# Shaping a nanobody against a Rothia Lrp/AsnC regulator

How can a binder cover hydrophobic side chains without stranding the polar groups beside them? That is the problem at this site on an Lrp/AsnC family transcriptional regulator from Rothia, where a helix and neighbouring strands present both kinds of chemistry. All structures and outcomes here are computed, not measured.

Target sequence: MPHLTSAENQLLTALRKNARATVSSLATQLGVTRATITHMMSRLESRGIILGYTVRVSDEEINKSMRAVAMLEVDNHATRYAVQQLRLMPEVEEIHTTNGVWDLVAHIRCSSLSDFDAVLQKIAAVKGISNSQTSILLTQVGP

Starting nanobody (VHH): EVQLVESGGGLVQAGGSLRLSCVASGINLKNDLLAWYRQPPGNERDWVATILLDEKEYADSVKGRFTVSRDNAKNTLYLQMNSLEPEDTATYYCWDATRLIWGQGTLVTVSS

Computed backbone of the complex, before any changes:
């Protein structure tokens, strides 16, 4: 994996805080030219370091959805296959390997109880997944 | 060691009622996502009802006739089935979606 320069890291940090920051403001903030900012952004995008831009929207403002975290135990040598199958499921937003008893952590988002149950049925059908505990994120109690 | 055991199935005439129970051992059902499924003879398993806390959802084919509930003190999931029809004939399964555990099923036969 190629190393990011200090300037590239600073640019990414600034964009994480404000993805709508102007090229001019980024140039001032980082102490470089606007041309340098434009070049850096283009290269980070073309190299697949910047994967895209998105918005965060309140679930209560747009639609309600259910979120959950599934802890999965996977048989030896089955992790790659399990991850491939999980990535085919649009309800699975993120997958991480983890340490301890569990092997994978999957973040799930669904719009109804029946949709949620259906995705857990699909997960149960994946060969090599031997155990699971899914925690549904109920009431948000902090920001 | 962890088990879901369904009971309450049997033969009933159309228009009758049954209550199915699913008792869990080795785990606590409190706050789990739980569901009932049924498998008619020669067919695939069909979703019937799901419960999470006080939220309940039902398949269109059973809405108004079936009620899912949970008794945390008895660690038991229930399915109250009213106005039974011959099309409700199936093996009924308890499903703990949180833990990916199936029960062994209980047969319900509805005669005309």
């Amino acid at each position: 994996m190629p190393h990011l320069t200090s300037a590239e890291n600073q640019l990414l940090t600034a964009l994480r805080k404000n993805a709508r920051a102007t090229v001019s403001s980024l140039a001032t903030q980082l102490g470089v030219t606007r041309a340098t900012i434009t070049h850096m952004m283009s290269r980070l995008e073309s190299r697949g370091i910047i994967l895209g831009y998105t918005v965060r929207v309140s679930d209560e403002e747009i639609n309600k959805s259910m979120r959950a975290v599934a802890m999965l135990e996977v048989d030896n040598h089955a992790t790659r296959y399990a991850v491939q199958q999980l990535r085919l499921m649009p309800e699975v937003e993120e997958i991480h390997t983890t340490n301890g008893v569990w092997d994978l952590v999957a973040h799930i988002r669904c719009s109804s109880l029946s949709d949620f149950d259906a995705v857990l049925q699909k997960i149960a059908a994946v060969k090599g997944i031997s155990n699971s505990q899914t925690s549904i994120l109920l009431t948000q109690v902090g920001p | 060691e962890v088990q879901l055991v369904e009971s309450g199935g049997g033969l009933v005439q159309a228009g009758g009622s049954l209550r199915l129970s699913c008792v869990a051992s080795g785990i606590n059902l409190k706050n789990d996502l739980l569901a009932w499924y049924r498998q008619p003879p020669g067919n695939e398993r069909d979703w019937v009802a799901t419960i999470l806390l006080d939220e309940k959802e039902y398949a269109d084919s059973v809405k108004g006739r079936f009620t899912v509930s949970r008794d945390n003190a008895k660690n038991t999931l229930y399915l109250q089935m009213n106005s039974l029809e011959p099309e409700d004939t199936a093996t009924y399964y308890c499903w703990d979606a949180t833990r990916l555990i199936w029960g062994q099923g209980t047969l319900v036969t509805v005669s005309s």

Numbering is sequential along each chain and follows no antibody scheme. Each mutant is made from, and compared with, the best nanobody so far, called the working design.

## K56A

Binder K56, in CDR2, only grazes target L113. What effect does K56A have on affinity?

Prediction: Affinity increases. A56 makes no lasting target contact, so the contacts do not explain the gain. K56A enters the working design.

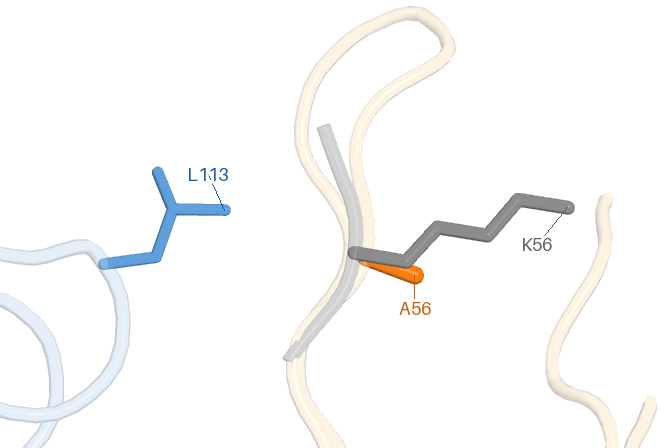
K56A near target L113, with the old side chain gray, the new one orange and target residues blue. Dashes in these pictures mark polar contacts in a single prediction; the discussion ignores those that don't recur across predictions.

## L52F

Binder L52, in CDR2, rests against target L113 and I136. What verdict would you give L52F?

Prediction: Favourable; binding goes up. F52 keeps both contacts and reaches target L138, suggesting that the ring covers this hydrophobic patch more fully. The replacement is kept.

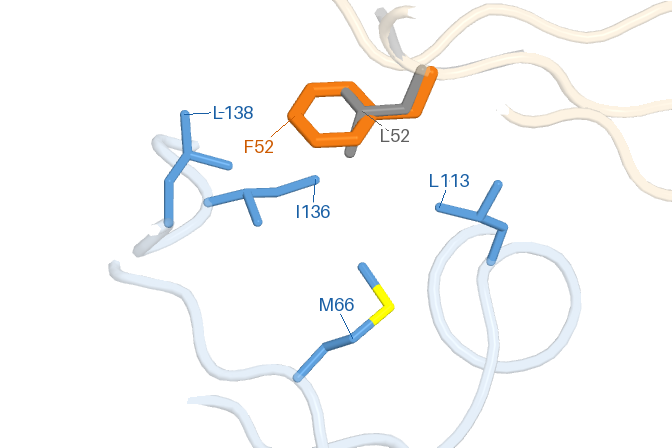
L52F with target M66, L113, I136 and L138.

## R99Y

Binder R99, in CDR3, hydrogen-bonds to target Q133. Does R99Y make a better binder?

Prediction: No, it is about the same. Y99 lies against Q133, and this packing may offset the lost hydrogen bond. The working design retains R99.

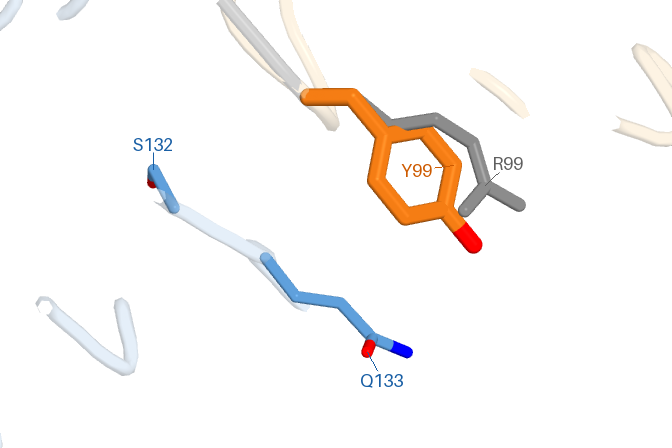
R99Y with target S132 and Q133.

## E57M, R99L and L100T

Binder E57, in CDR2, touches target L113 and hydrogen-bonds to S114 and the backbone of both. In CDR3, R99 bonds to target Q133, while L100 contacts target L120, A124 and S132. Which way do E57M, R99L and L100T together shift affinity?

Prediction: Downward; affinity likely drops sharply. No reliable bound arrangement emerges. Lost hydrogen bonds and reduced hydrophobic contact could both matter, but no single replacement can be blamed. None is kept.

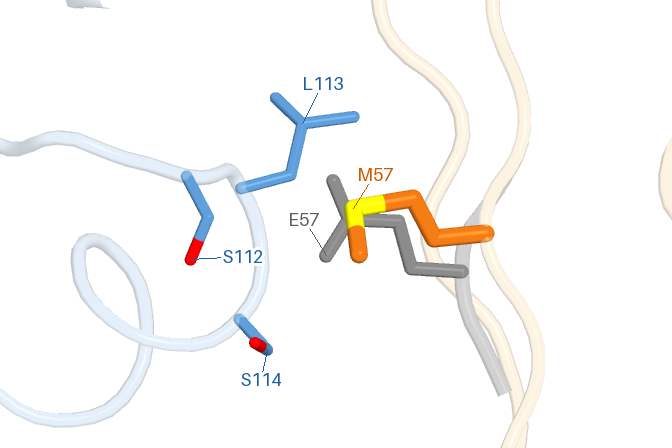
E57M with target S112, L113 and S114.

## T98Y

Binder T98, in CDR3, sits against target T134, and their backbones share a hydrogen bond. Does T98Y help the binder stick?

Prediction: No, it makes binding much worse. The mutant cannot be placed confidently on the target. A bulky, rigid ring may disrupt the close approach of the backbones. T98 stays.

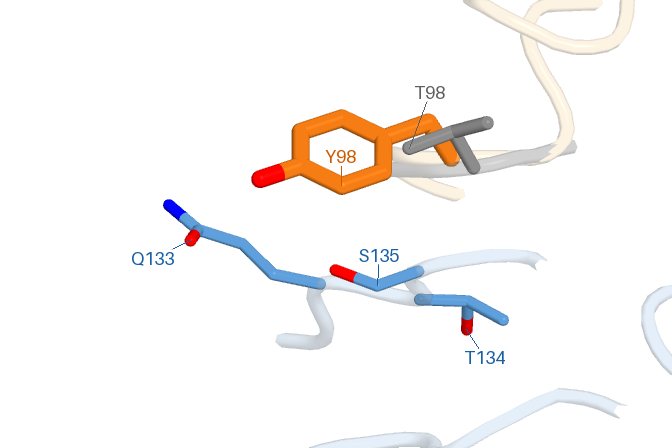
T98Y with target Q133, T134 and S135.

## F52G

Binder F52 covers target L113, I136 and L138. How does the F52G mutant bind compared with the working design?

Prediction: It binds far more weakly. Its position on the target is uncertain. Removing the side chain probably uncovers the patch and may loosen CDR2. F52 stays.

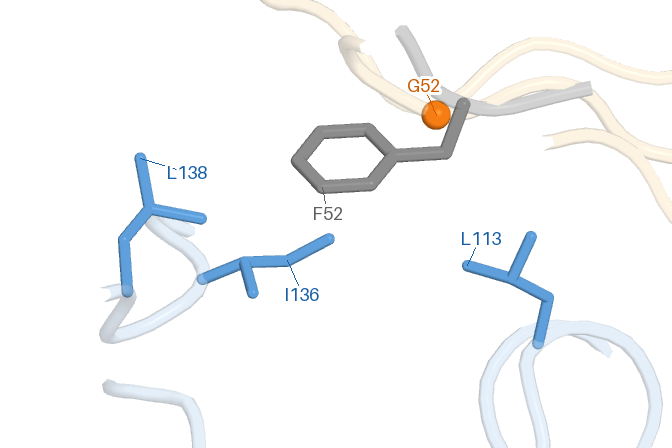
F52G with target L113, I136 and L138.

## A97S

Binder A97, in CDR3, touches L120 on the target helix. What does A97S do to affinity?

Prediction: There is no discernible effect. S97 keeps that contact and adds a hydrogen bond to target D117, which may only repay the cost of taking the hydroxyl out of water. A97 is retained.

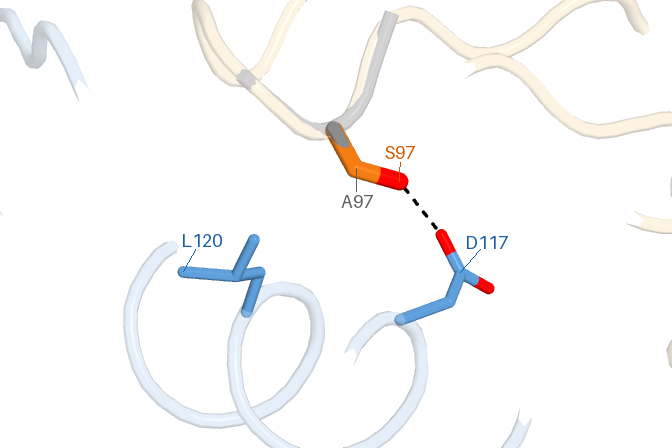
A97S with target D117 and L120.

## F52I

The ring of binder F52 spans target L113, I136 and L138. What is your verdict on F52I?

Prediction: Strongly unfavourable; binding goes down. The modelled complex is too uncertain to assign contacts. Isoleucine is hydrophobic too, so its shorter, branched shape is the likely difficulty. The replacement is dropped.

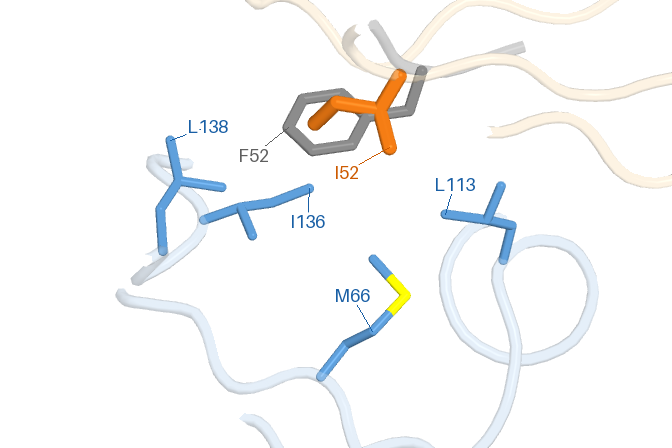
F52I with target M66, L113, I136 and L138.

## E55Q, E57K and T98K

In the binder's CDR2, E55 brushes target L113, and E57 hydrogen-bonds to target L113 and S114. Binder T98 pairs with the backbone of target T134. Do E55Q, E57K and T98K make a better binder?

Prediction: No, a much worse one. No dependable binding geometry appears. Lysine at 57 cannot accept hydrogen bonds as glutamate does, which may contribute, but the three effects cannot be separated. The working design is unchanged.

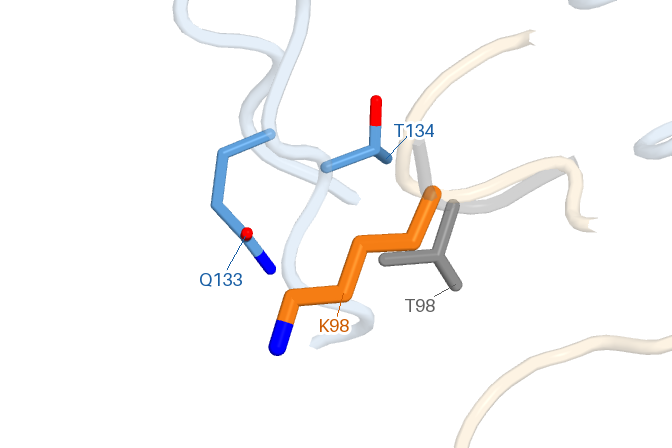
T98K, laid onto the working design's pose, with target Q133 and T134.

## T50R

Binder T50, in CDR2, contacts target L113. In which direction does T50R move affinity?

Prediction: Upward; affinity likely rises. R50 lies along target L113, S114 and D117 and forms a salt bridge with D117, the probable source of the gain.

Elsewhere, binder L33 gains contact with target L113, and binder L100 with target I123. Binder Y37 and W47 lose their packing against target D117 and S114, respectively, and binder E57 loses its bond to the L113 backbone. T50R is carried forward.

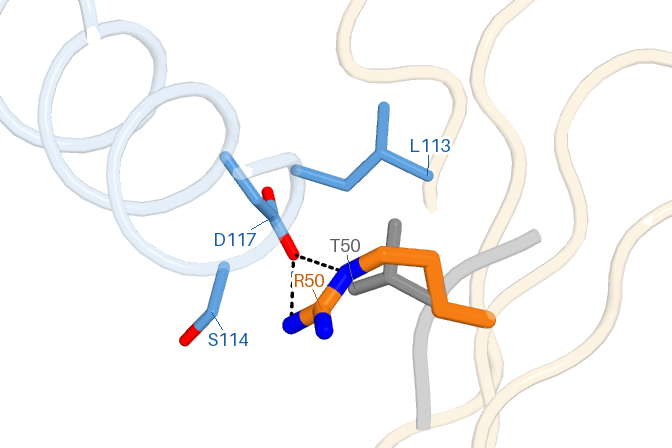
T50R with target L113, S114 and D117.

## T98L, R99K and L100F

In the binder's CDR3, T98 pairs with target T134, R99 now only skims target S132 and Q133, and L100 meets target L120, I123, A124 and S132. Do T98L, R99K and L100F make the binder stick better?

Prediction: Yes, they improve binding. L98 preserves the backbone pairing, adds backbone-mediated hydrogen bonds with target S132 and T134, and touches target T134 and I136. K99 makes only glancing contacts. F100 keeps leucine's partners and reaches target L72 and I129, while binder A97 loses contact with target L120.

Fuller hydrophobic packing is a plausible reason, although the credit belongs to the set. All three join the working design.

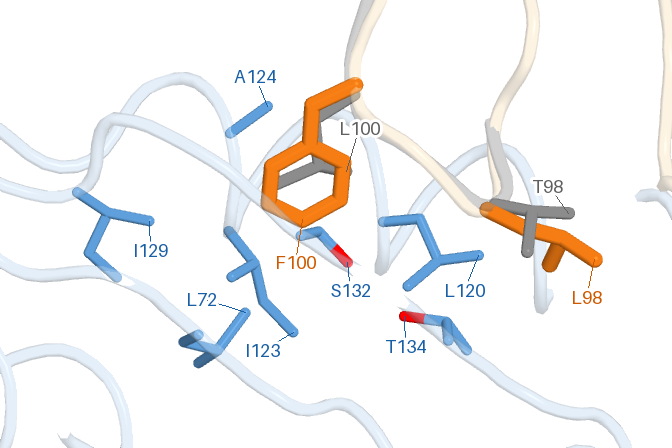
L100F and T98L with target L72, L120, I123, A124, I129, S132 and T134.

## R50G

Binder R50 contacts target L113 and S114 and pairs its charge with D117. How does the R50G mutant compare with the working design?

Prediction: It binds much more weakly. G50 hardly reaches L113, and the salt bridge is gone. Binder L33, Y37 and W47 pick up packing against target F116, D117 and S114, respectively, but apparently cannot compensate. R50 stays.

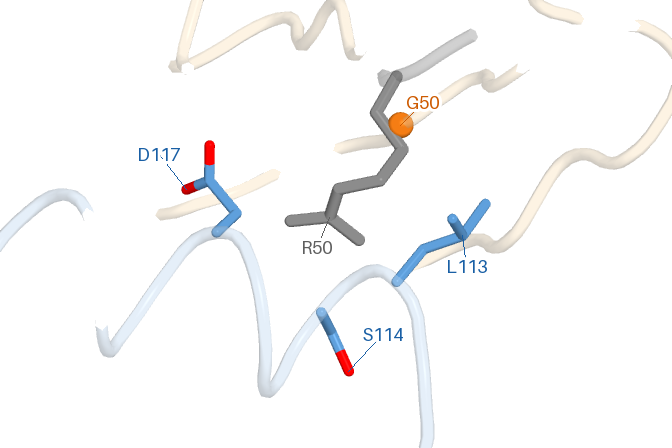
R50G with target L113, S114 and D117.

## F52V

Binder F52 still lies over target L113, I136 and L138. What effect does F52V have on affinity?

Prediction: Affinity decreases greatly. V52 touches only L113 and seems too short to span the patch, despite small contact gains at binder L33, R50 and A97. F52 is retained.

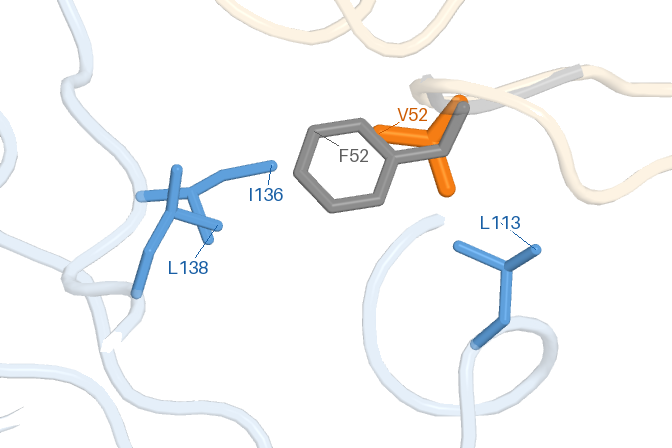
F52V with target L113, I136 and L138.

## L33M

Binder L33, in CDR1, currently rests against target D117. How would you judge L33M?

Prediction: Neutral; binding is essentially flat. M33 adds target L113 and F116 to its contacts, and binder R50 gains packing against D117. The cost of ordering a flexible methionine may cancel the benefit. L33 stays.

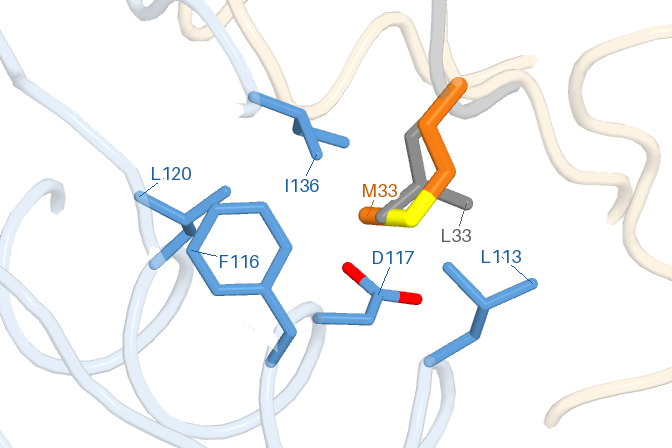
L33M with target L113, F116, D117, L120 and I136.

## F52L

Binder F52 contacts target L113, I136 and L138. Does F52L, which restores the starting residue, make a better binder?

Prediction: No, a far worse one. L52 holds L113 and I136 but loses L138, supporting the inference that the ring's reach matters. The contacts do not explain why this loss exceeds the earlier gain from L52F. F52 remains.

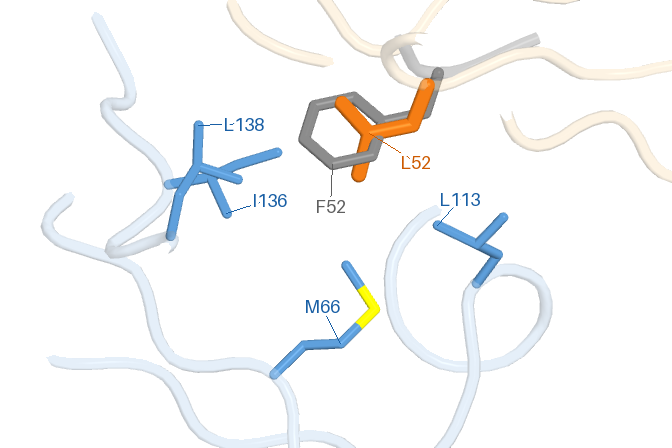
F52L with target M66, L113, I136 and L138.

## F100Y

Binder F100 sits among target L72, L120, I123, A124, I129 and S132. Which way does F100Y shift affinity?

Prediction: Downward; affinity likely falls steeply. Y100 gains contact with target Q133 and a hydrogen bond to T134, but loses L72, I123 and I129. The hydroxyl probably suits the hydrophobic pocket poorly and redirects the ring.

Binder L33 and L98 gain contact with target F116, while binder L53 loses target L138, and L98 loses its bond to target S132. F100 is retained.

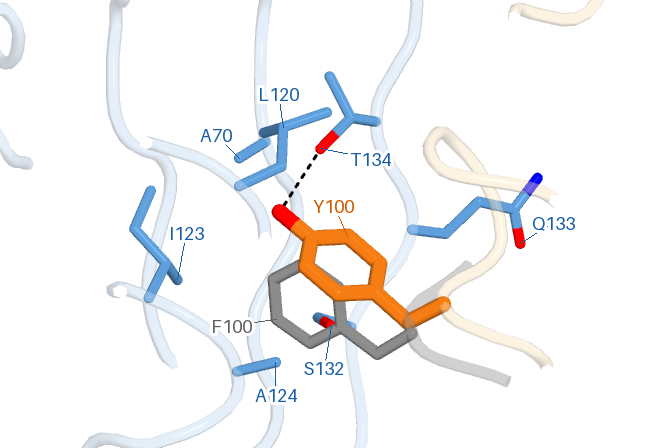
F100Y with target A70, L120, I123, A124, S132, Q133 and T134.

## The design with K56A, L52F, T50R, T98L, R99K and L100F

The best design overall carries these six replacements. It is predicted to bind far better than the starting nanobody, and its interface is modelled with confidence.

Final sequence: EVQLVESGGGLVQAGGSLRLSCVASGINLKNDLLAWYRQPPGNERDWVARIFLDEAEYADSVKGRFTVSRDNAKNTLYLQMNSLEPEDTATYYCWDALKFIWGQGTLVTVSS

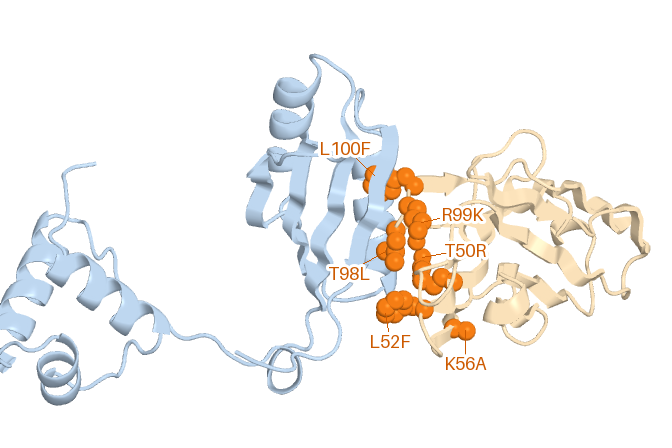
The final complex, with the target pale blue, the binder pale orange and side chains that differ from the start as orange spheres.

## What this target wants

The predictions favour three anchors on the binder. Arginine at 50 reaches target D117, phenylalanine at 52 spans target L113, I136 and L138, and phenylalanine at 100 fills the pocket between helix and strands. Around them, binder Y37 and W95 hydrogen-bond to target D117, binder W102 rests on target Q121, and the backbone at binder position 98 pairs with target T134. Leucine fits at 98, though it is tested only in combination. Alanine is favoured over lysine at 56 for no evident structural reason.

The predictions disfavour smaller side chains at 52, glycine at 50, and tyrosine at 98 or 100. Replacing binder E57 deserves caution, although that evidence comes only from combined mutants. Extra contacts alone, as with L33M and A97S, bring no expected gain in affinity.